Student: The target is the bacterial thiosulfate sulfurtransferase GlpE: MAKNHSPRFLEIVNSAKSRVPECTVQDVKSRRDKGEEFILIDVREDKEFNKGRIPGAIHLGKGIIERDVEQLVPDTSTLLILYCGGGFRSALAADNLQTMGYTNVISMDGGFSGWKSADYEIETE

The starting antibody Fv, with its heavy (HC) and light (LC) chains each numbered sequentially, is: VH: QVQLVQSGAEVKKPGASVKVSCKASGYLFLFSYIHWVRQAPGQGLEWVGWIKIYKDETFYAQKFRGRVTMTRDTSISTAYMELSRLRSDDTAVYYCARRPLTSSFKHLDYWGRGTLVTVSS VL: QAVLTQPPSVSGAPGQRVTISCTGSSSNIGAGNDVHWYQQLPGTAPKLLIYGNNNRRSGVPDRFSGSKSGTSASLAITGLQAEDEADYYCQSVDDDKKEAVFGGGTQLTVL

Backbone model:
């Protein structure tokens, strides 16, 4: 049984993952280490983001990202890497952003949990 | 073609304030930090602080807390540093420098040409 | 006083190798924080050379290299050329102050 996620939730997540490119936490770390320019978006809830995040992530919660992303990132060819706790919410959000015309959106599989497990730097305040 | 264009030289008296501007172009200004670094004549580089542009969040070196304010105007891609209660040892070239928001390293990859602030009685 | 210690000056003849040291403490370089290097030619703004201890910025010749060990870092310049005559600064982050910190600078003279 997958991690106590409901079967219908897993169905839409797996469907979204079939349409969106994914990367690993190591891929994101590598891009940052090479100085590549991209926008890193944390789609978790406010309380999750406020407790800790990947350094340099901007916050657009899963519930509002479709409404608000164009104001922040009007160029739809900009590289966006989305993450959440484990890579499920971010896959759903990435799928919707692709439908909105964003052509360069990647969901980071493993999410913030994977980032912490890799012992990579986190930002708190 | 990342550019940081700074305002011109200033001459001030002790006790006054100065506000230096740094206009960015050629990159996504919102998704960066601007650091301020000064250099007194014949001296080394001294870090003043940073502003994280997207959240208007600041952090200042302890030496300058209470006298420095860093702000930005995202509509014109411009960062500002204001230093108050000036004294003669604040005479320096004040540089702005960029740090990308997502960089793993906290290095300063592009610098403005500097703004000379002279404080004389 | 600068938080990171550099020699005030170094010199070398054309074609030779020089090194510039940058010594910190357990709260900055010794805490595992990266070291970056800047070149400042006379009358100009600093320019990034090396970031993350040993990564050359695009366009920097491979005769410039950086390393870090313990509480110290080093910039090495091989094949020394007249245009290398400049001031060189190291920079890191200090965990106790939560500040970016610079070395005092090193004036390189090419003889």
């Amino acid at each position: 049984m997958a991690k106590n996620h409901s079967p219908r939730f897993l169905e839409i997540v797996n469907s979204a993952k079939s349409r969106v490119p994914e990367c690993t936490v190591q891929d994101v770390k590598s891009r940052r280490d090479k100085g590549e320019e991209f926008i890193l978006i944390d789609v978790r809830e406010d309380k999750e983001f406020n407790k800790g995040r990947i350094p340099g992530a901007i916050h657009l919660g899963k519930g509002i990202i479709e409404r608000d992303v164009e104001q922040l990132v009007p160029d739809t060819s900009t590289l966006l890497i989305l993450y959440c706790g484990g890579g499920f919410r971010s896959a759903l959000a990435a799928d919707n952003l692709q439908t909105m015309g964003y052509t360069n959106v990647i969901s980071m599989d493993g999410g913030f949990s994977g980032w912490k497990s890799a012992d990579y730097e986190i930002e708190t305040e | 073609q990342v550019q940081l264009v700074q305002s011109g030289a200033e001459v001030k008296k002790p006790g006054a304030s100065v506000k230096v501007s740094c206009k960015a172009s050629g990159y996504l200004f919102l998704f960066s930090y601007i650091h301020w670094v000064r250099q007194a004549p014949g001296q080394g580089l001294e870090w003043v602080g940073w502003i994280k542009i997207y959240k208007d969040e600041t952090f200042y070196a302890q030496k300058f807390r209470g006298r420095v304010t860093m702000t930005r105007d995202t509509s014109i891609s411009t960062a500002y540093m204001e230093l108050s209660r000036l004294r003669s040892d604040d005479t320096a070239v004040y540089y702005c420098a960029r740090r990308p928001l997502t960089s793993s390293f906290k290095h300063l990859d592009y610098w403005g040409r500097g703004t000379l602030v002279t404080v004389s009685s | 006083q600068a938080v990171l210690t550099q020699p005030p000056s170094v010199s070398g003849a054309p074609g030779q190798r020089v090194t510039i040291s940058c010594t910190g403490s357990s709260s900055n370089i010794g805490a595992g924080n990266d070291v970056h290097w800047y070149q400042q030619l006379p009358g100009t703004a600093p320019k990034l050379l090396i970031y993350g201890n040993n990564n050359r910025r695009s366009g920097v010749p491979d005769r410039f290299s950086g390393s870090k060990s313990g509480t110290s870092a080093s910039l090495a310049i091989t094949g020394l050329q007249a245009e290398d005559e400049a001031d060189y600064y190291c920079q890191s982050v200090d965990d106790d102050k939560k500040e970016a910190v610079f070395g005092g600078g090193t004036q390189l003279t090419v003889l």

Tutor: The structures here are models, so every effect on binding is a prediction rather than a measurement.

Student: The first mutant changes HC leucine 30 to isoleucine, arginine 98 to asparagine and phenylalanine 105 to histidine. On the target, the leucine grazes Leu72, the arginine forms a salt bridge with Glu37, and the phenylalanine rests against Asp33. What happens?

Tutor: It is a better predicted binder and becomes the working design. The salt bridge goes, but HC His105 hydrogen-bonds to target Asp33's backbone, while HC Leu28 gains contact with target Glu37 and Thr78, including a backbone hydrogen bond to the glutamate. These additions may outweigh the lost bridge.

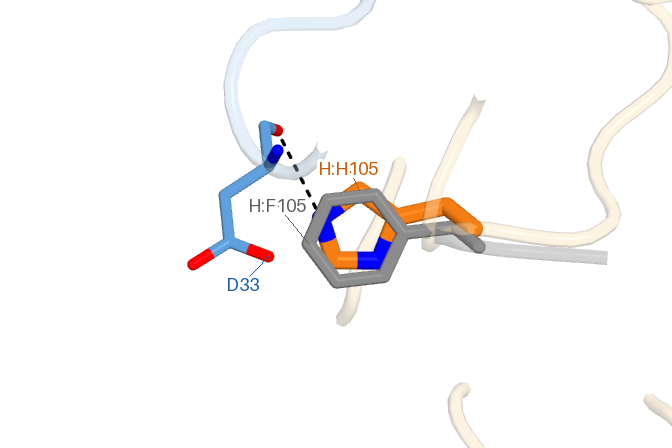
HC phenylalanine 105 to histidine beside target Asp33, with the old side chain gray, the new one orange and the target blue. Here and below, any dashes link polar atoms that lie close in one sampled model; the text follows the consensus of the predictions, so the two can differ.

Student: What about HC tyrosine 54 to valine with proline 100 to glutamine? The tyrosine lies against target Ile58 and Leu72, and the proline skims target Gly35.

Tutor: That is a predicted loss. HC Gln100 hydrogen-bonds to target Gly35's backbone, but HC Val54 reaches only target Ile58. The smaller side chain probably covers too little hydrophobic surface.

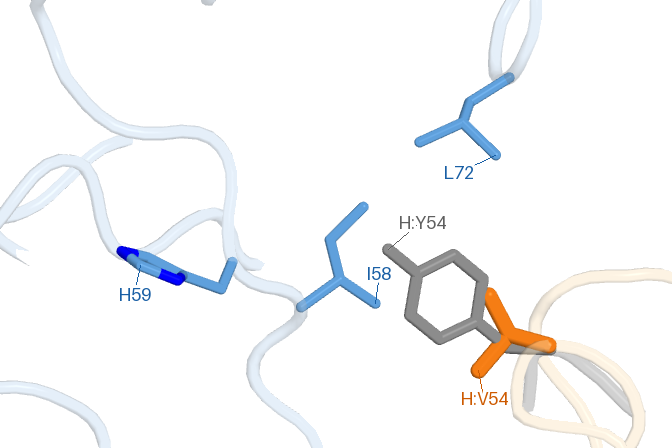
HC tyrosine 54 to valine, with target Ile58, His59 and Leu72.

Student: Suppose we change HC tyrosine 54 to phenylalanine instead, along with phenylalanine 31 to isoleucine? HC Phe31 nestles among target Ile39, Ile58, Leu72 and Val73.

Tutor: The pair is predicted to weaken binding greatly. The antibody cannot be placed reliably, so its contacts are unknown. Isoleucine may fill that patch less well than a ring, though the lost tyrosine hydroxyl could also matter.

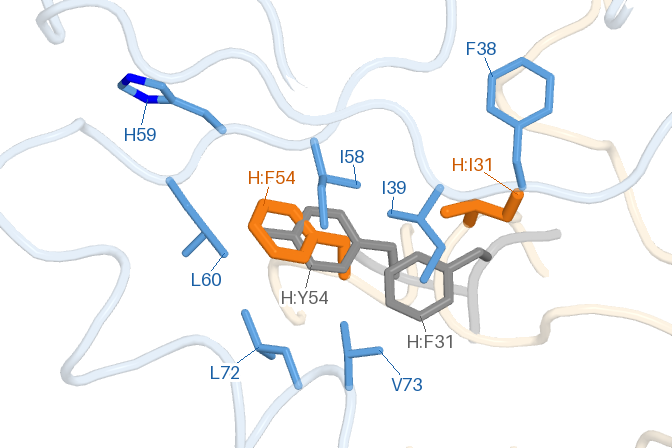
HC phenylalanine 31 to isoleucine and tyrosine 54 to phenylalanine, near target Ile39, Ile58, Leu72 and Val73.

Student: And HC phenylalanine 31 to methionine with serine 103 to arginine? That serine only brushes target Arg32 and Gly35.

Tutor: This is a far poorer predicted binder, with no dependable model of the complex. Flexible methionine may be a poor substitute for the flat ring, or the arginine may be hard to accommodate.

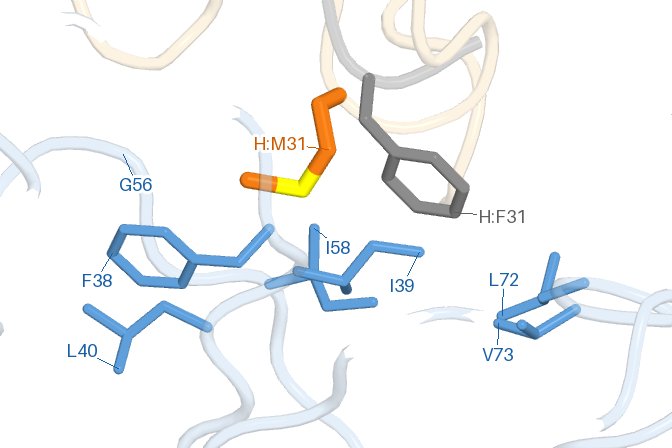
HC phenylalanine 31 to methionine, amid target Ile39, Ile58, Leu72 and Val73.

Student: How about HC phenylalanine 31 to tyrosine with leucine 28 to phenylalanine? The leucine touches target Glu37, Ile39 and Thr78.

Tutor: The predicted loss is large. HC Phe28 keeps the leucine's partners. HC Tyr31 hydrogen-bonds to target Leu72's backbone but stops packing against that residue and target Val73. Elsewhere, HC Ser104 loses its backbone bond with target Arg32, and HC His105 its packing with target Asp33. Fitting a hydroxyl into the hydrophobic patch may shift the interface.

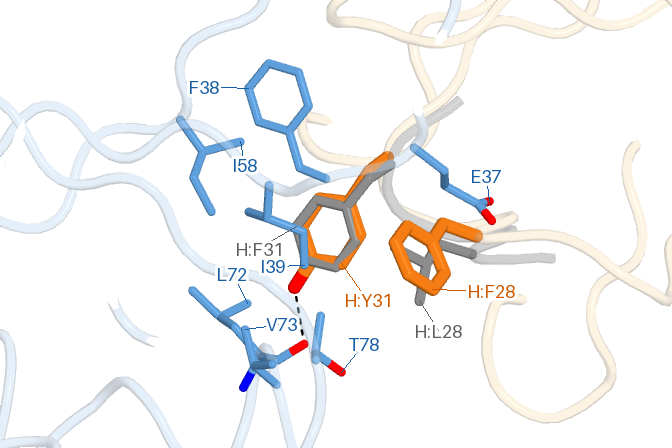
HC phenylalanine 31 to tyrosine and leucine 28 to phenylalanine, with target Glu37, Ile39, Ile58 and Leu72.

Student: Next come HC leucine 28 to histidine, threonine 102 to phenylalanine and serine 103 to glutamine. The threonine meets target Phe38, and its backbone hydrogen-bonds to target Arg32.

Tutor: Binding is predicted to weaken sharply. HC Phe102 spreads across target Glu36, Glu37 and Phe38 without that bond, HC His28 has no lasting contact, and HC Gln103 stays peripheral. New salt bridges to target Glu121 and Glu123 apparently cannot compensate.

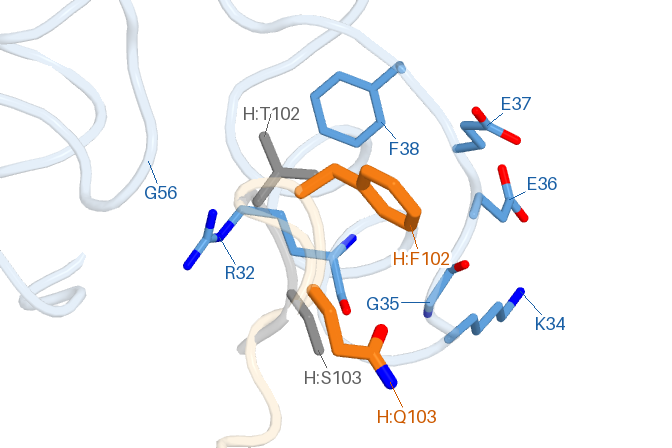
HC threonine 102 to phenylalanine and serine 103 to glutamine, near target Arg32, Gly35, Glu37 and Phe38.

Student: What of HC serine 103 to alanine with histidine 105 to phenylalanine? The serine makes only glancing contacts, while the histidine touches target Asp33 and bonds to its backbone.

Tutor: This predicted gain becomes the working design. HC Ala103 grazes target Arg32, HC Phe105 still rests against target Asp33, and HC Ser104 picks up a bond to that aspartate's backbone. The loop may settle better, though neither mutation can be credited alone.

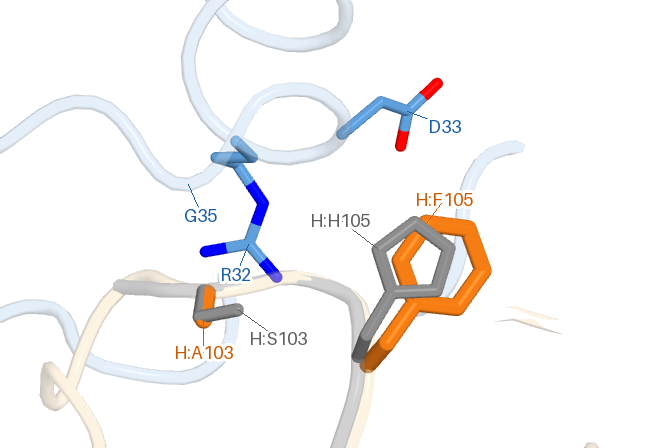
HC histidine 105 to phenylalanine and serine 103 to alanine, with target Arg32, Asp33 and Gly35.

Student: Now take HC threonine 102 to valine, serine 104 to aspartate and lysine 106 to arginine. The threonine engages target Arg32 and Phe38, the serine hydrogen-bonds with target Arg32 and Asp33, and the lysine has no stable partner.

Tutor: That gives a much poorer predicted binder. HC Val102 preserves the threonine's contacts, and HC Arg106 pairs with target Glu121. HC Asp104 forms salt bridges with target Lys29 and Arg32, but loses the serine's hydrogen bonds and puts a negative charge beside target Asp33. Those costs probably dominate.

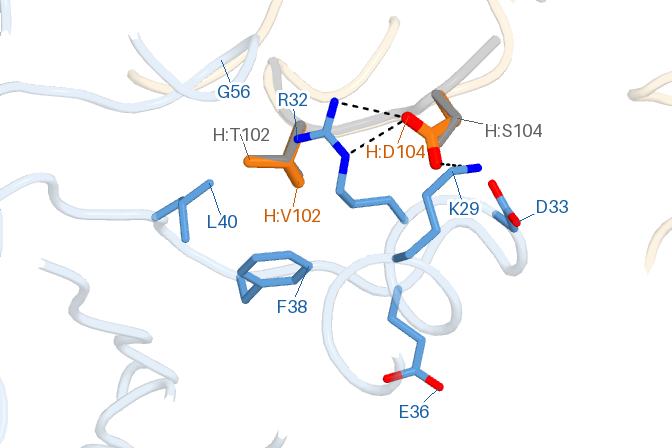
HC serine 104 to aspartate and threonine 102 to valine, near target Lys29, Arg32, Asp33 and Phe38.

Student: How do HC alanine 103 to tryptophan and phenylalanine 105 to tyrosine fare? The alanine just reaches target Arg32, and the ring leans on target Asp33.

Tutor: They are predicted to weaken binding. HC Trp103 lies against target Gly35 and bonds to its backbone, while HC Tyr105 keeps the ring's contact. These contacts do not explain the result.

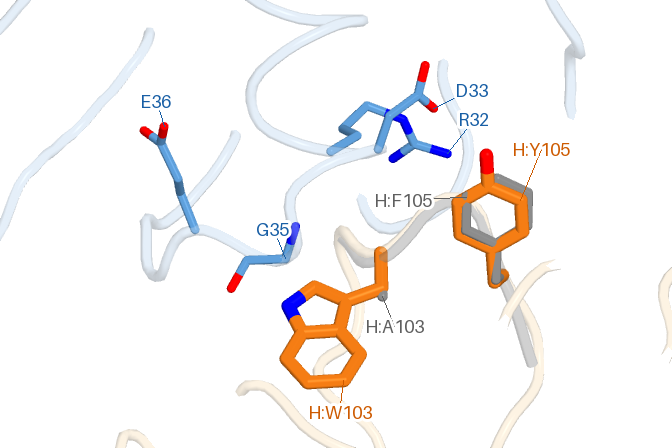
HC alanine 103 to tryptophan and phenylalanine 105 to tyrosine, beside target Arg32, Asp33 and Gly35.

Student: And HC leucine 28 to arginine with serine 104 to glutamine? On the target, the leucine holds Glu37, Ile39 and Thr78, and the serine holds Arg32 and Asp33.

Tutor: A large predicted loss follows. HC Arg28 merely skims the surface, and HC Gln104 bonds to target Arg32 but no longer to Asp33. Losing the close fit probably outweighs the salt bridges gained with target Glu121 and Glu123.

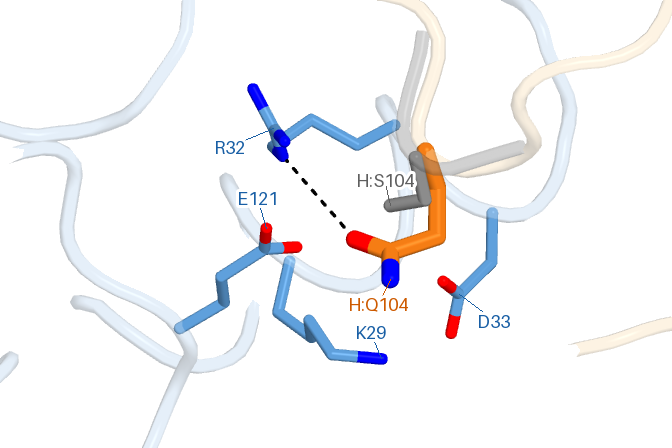
HC serine 104 to glutamine, with target Lys29, Arg32, Asp33 and Glu121.

Student: What about HC leucine 101 to histidine with LC tyrosine 51 to arginine? The leucine covers target Gly56, and the framework tyrosine brushes target Asp33 and Lys34.

Tutor: This mutant is a far poorer predicted binder. Yet HC His101 still covers the glycine, and LC Arg51 bonds to the backbones of target Asp33 and Lys34. The contacts offer no clear cause, though burying polar groups could be costly.

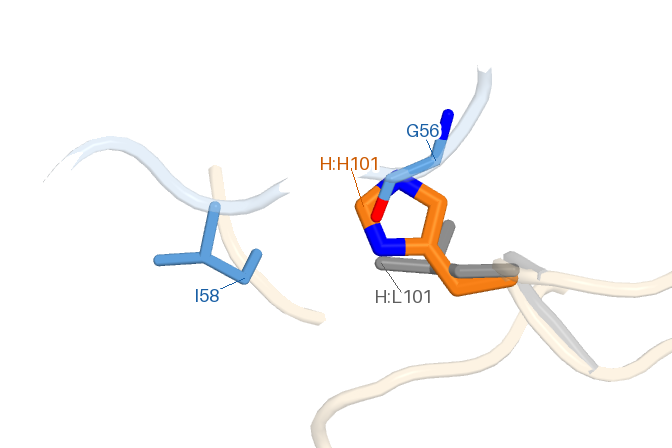
HC leucine 101 to histidine, near target Gly56 and Ile58.

Student: Suppose we change HC leucine 101 to isoleucine over that glycine, and HC phenylalanine 31 to glutamate in the hydrophobic patch?

Tutor: Together they are predicted to weaken binding severely, and no trustworthy arrangement emerges. A charge facing nonpolar side chains is the likeliest problem, although the isoleucine may contribute.

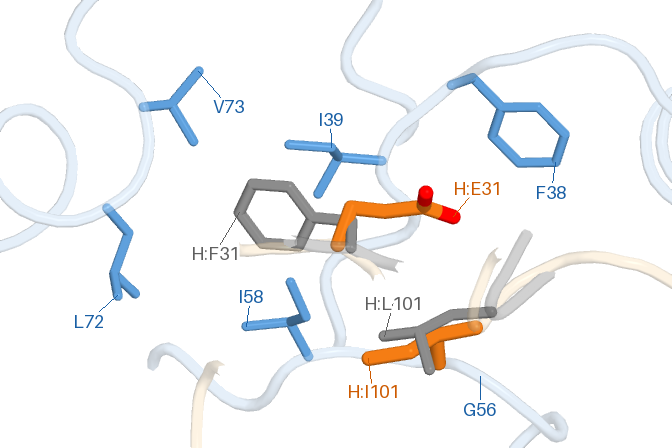
HC phenylalanine 31 to glutamate and leucine 101 to isoleucine, with target Ile39, Gly56, Ile58 and Leu72.

Student: Another mutant combines HC isoleucine 30 to leucine, HC proline 100 to leucine and LC asparagine 55 to arginine. The proline grazes target Gly35, and the others make no consistent contact.

Tutor: It is predicted to strengthen binding and becomes the working design. HC Leu100 settles against target Glu37, LC Arg55 forms a salt bridge with target Asp33, and HC Leu30 brushes target Leu72. Added packing and charge pairing plausibly both help, but their shares are unknown.

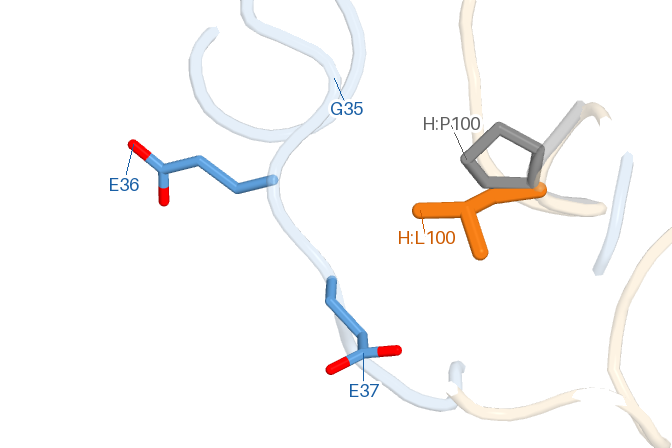
HC proline 100 to leucine, beside target Gly35, Glu36 and Glu37.

Student: What happens with HC lysine 52 to aspartate, HC asparagine 98 to arginine and LC aspartate 95 to serine? None has a steady target partner.

Tutor: Predicted binding is essentially unchanged, so the working design stays. LC Tyr51 gains a bond to target Asp33's backbone, but the mutated residues remain unengaged, which probably explains the tolerance.

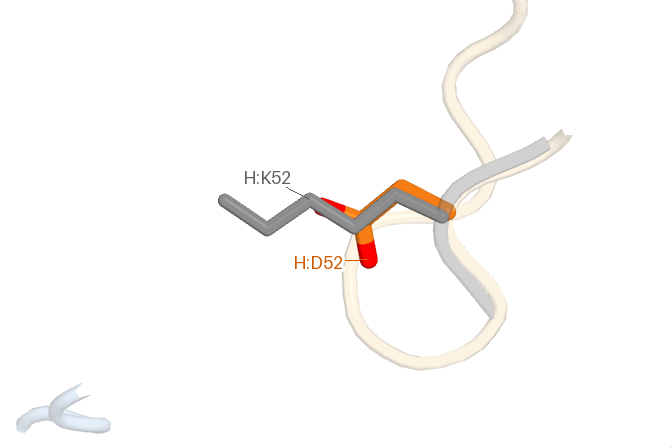
HC lysine 52 to aspartate, with no target residue near enough to draw.

Student: And HC tyrosine 27 to phenylalanine with LC tyrosine 51 to alanine? The first lightly touches target Glu37, the second target Asp33 and Lys34.

Tutor: There is no clear predicted gain or loss, and neither mutation is kept. HC Phe27 still grazes the glutamate, while LC Ala51 loses contact, suggesting that those light touches contribute little.

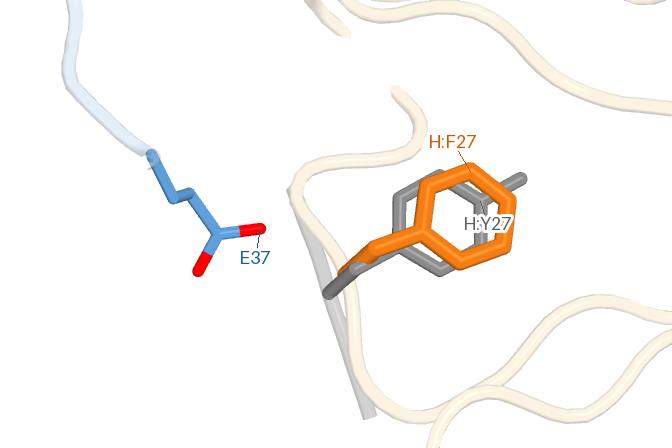
HC tyrosine 27 to phenylalanine, next to target Glu37.

Student: Which design comes out best overall?

Tutor: The current working design, a far better predicted binder than the start, with a confidently modeled interface. Its net mutations are HC arginine 98 to asparagine, proline 100 to leucine and serine 103 to alanine, plus LC asparagine 55 to arginine.

Its sequence is: VH: QVQLVQSGAEVKKPGASVKVSCKASGYLFLFSYIHWVRQAPGQGLEWVGWIKIYKDETFYAQKFRGRVTMTRDTSISTAYMELSRLRSDDTAVYYCANRLLTASFKHLDYWGRGTLVTVSS VL: QAVLTQPPSVSGAPGQRVTISCTGSSSNIGAGNDVHWYQQLPGTAPKLLIYGNNRRRSGVPDRFSGSKSGTSASLAITGLQAEDEADYYCQSVDDDKKEAVFGGGTQLTVL

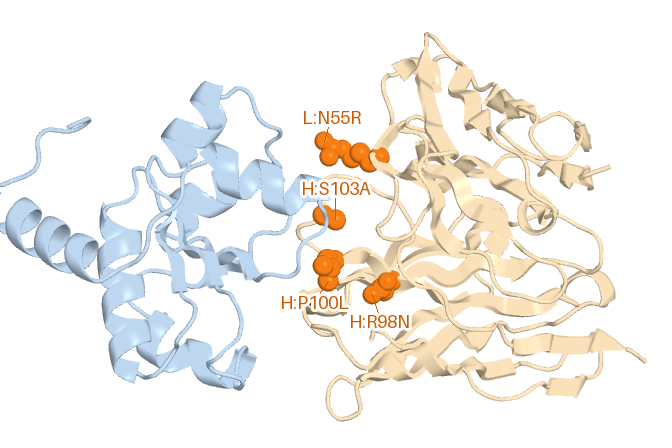
The final complex, with the target pale blue, the binder pale orange and side chains that differ from the start as orange spheres.

Student: So what does this target want from a binder?

Tutor: The predictions favor hydrophobic cover for target Ile39, Ile58, Leu72 and Val73, supplied by HC Leu28, Phe31 and Tyr54. Every mutant replacing HC Leu28 or Phe31 shows a large predicted loss, though always alongside other mutations.

In the third HC binding loop, they favor leucines at 100 and 101 against target Glu37 and Gly56, a compact threonine at 102 whose backbone reaches target Arg32, and a small residue at 103. Target Asp33 is best served by hydrogen bonds from HC Ser104, the ring of HC Phe105 and the positive charge of LC Arg55.

They disfavor polar or smaller side chains at the hydrophobic patch, and longer or acidic ones at HC 104. Extra salt bridges are not predicted to rescue a design that gives up these close fits.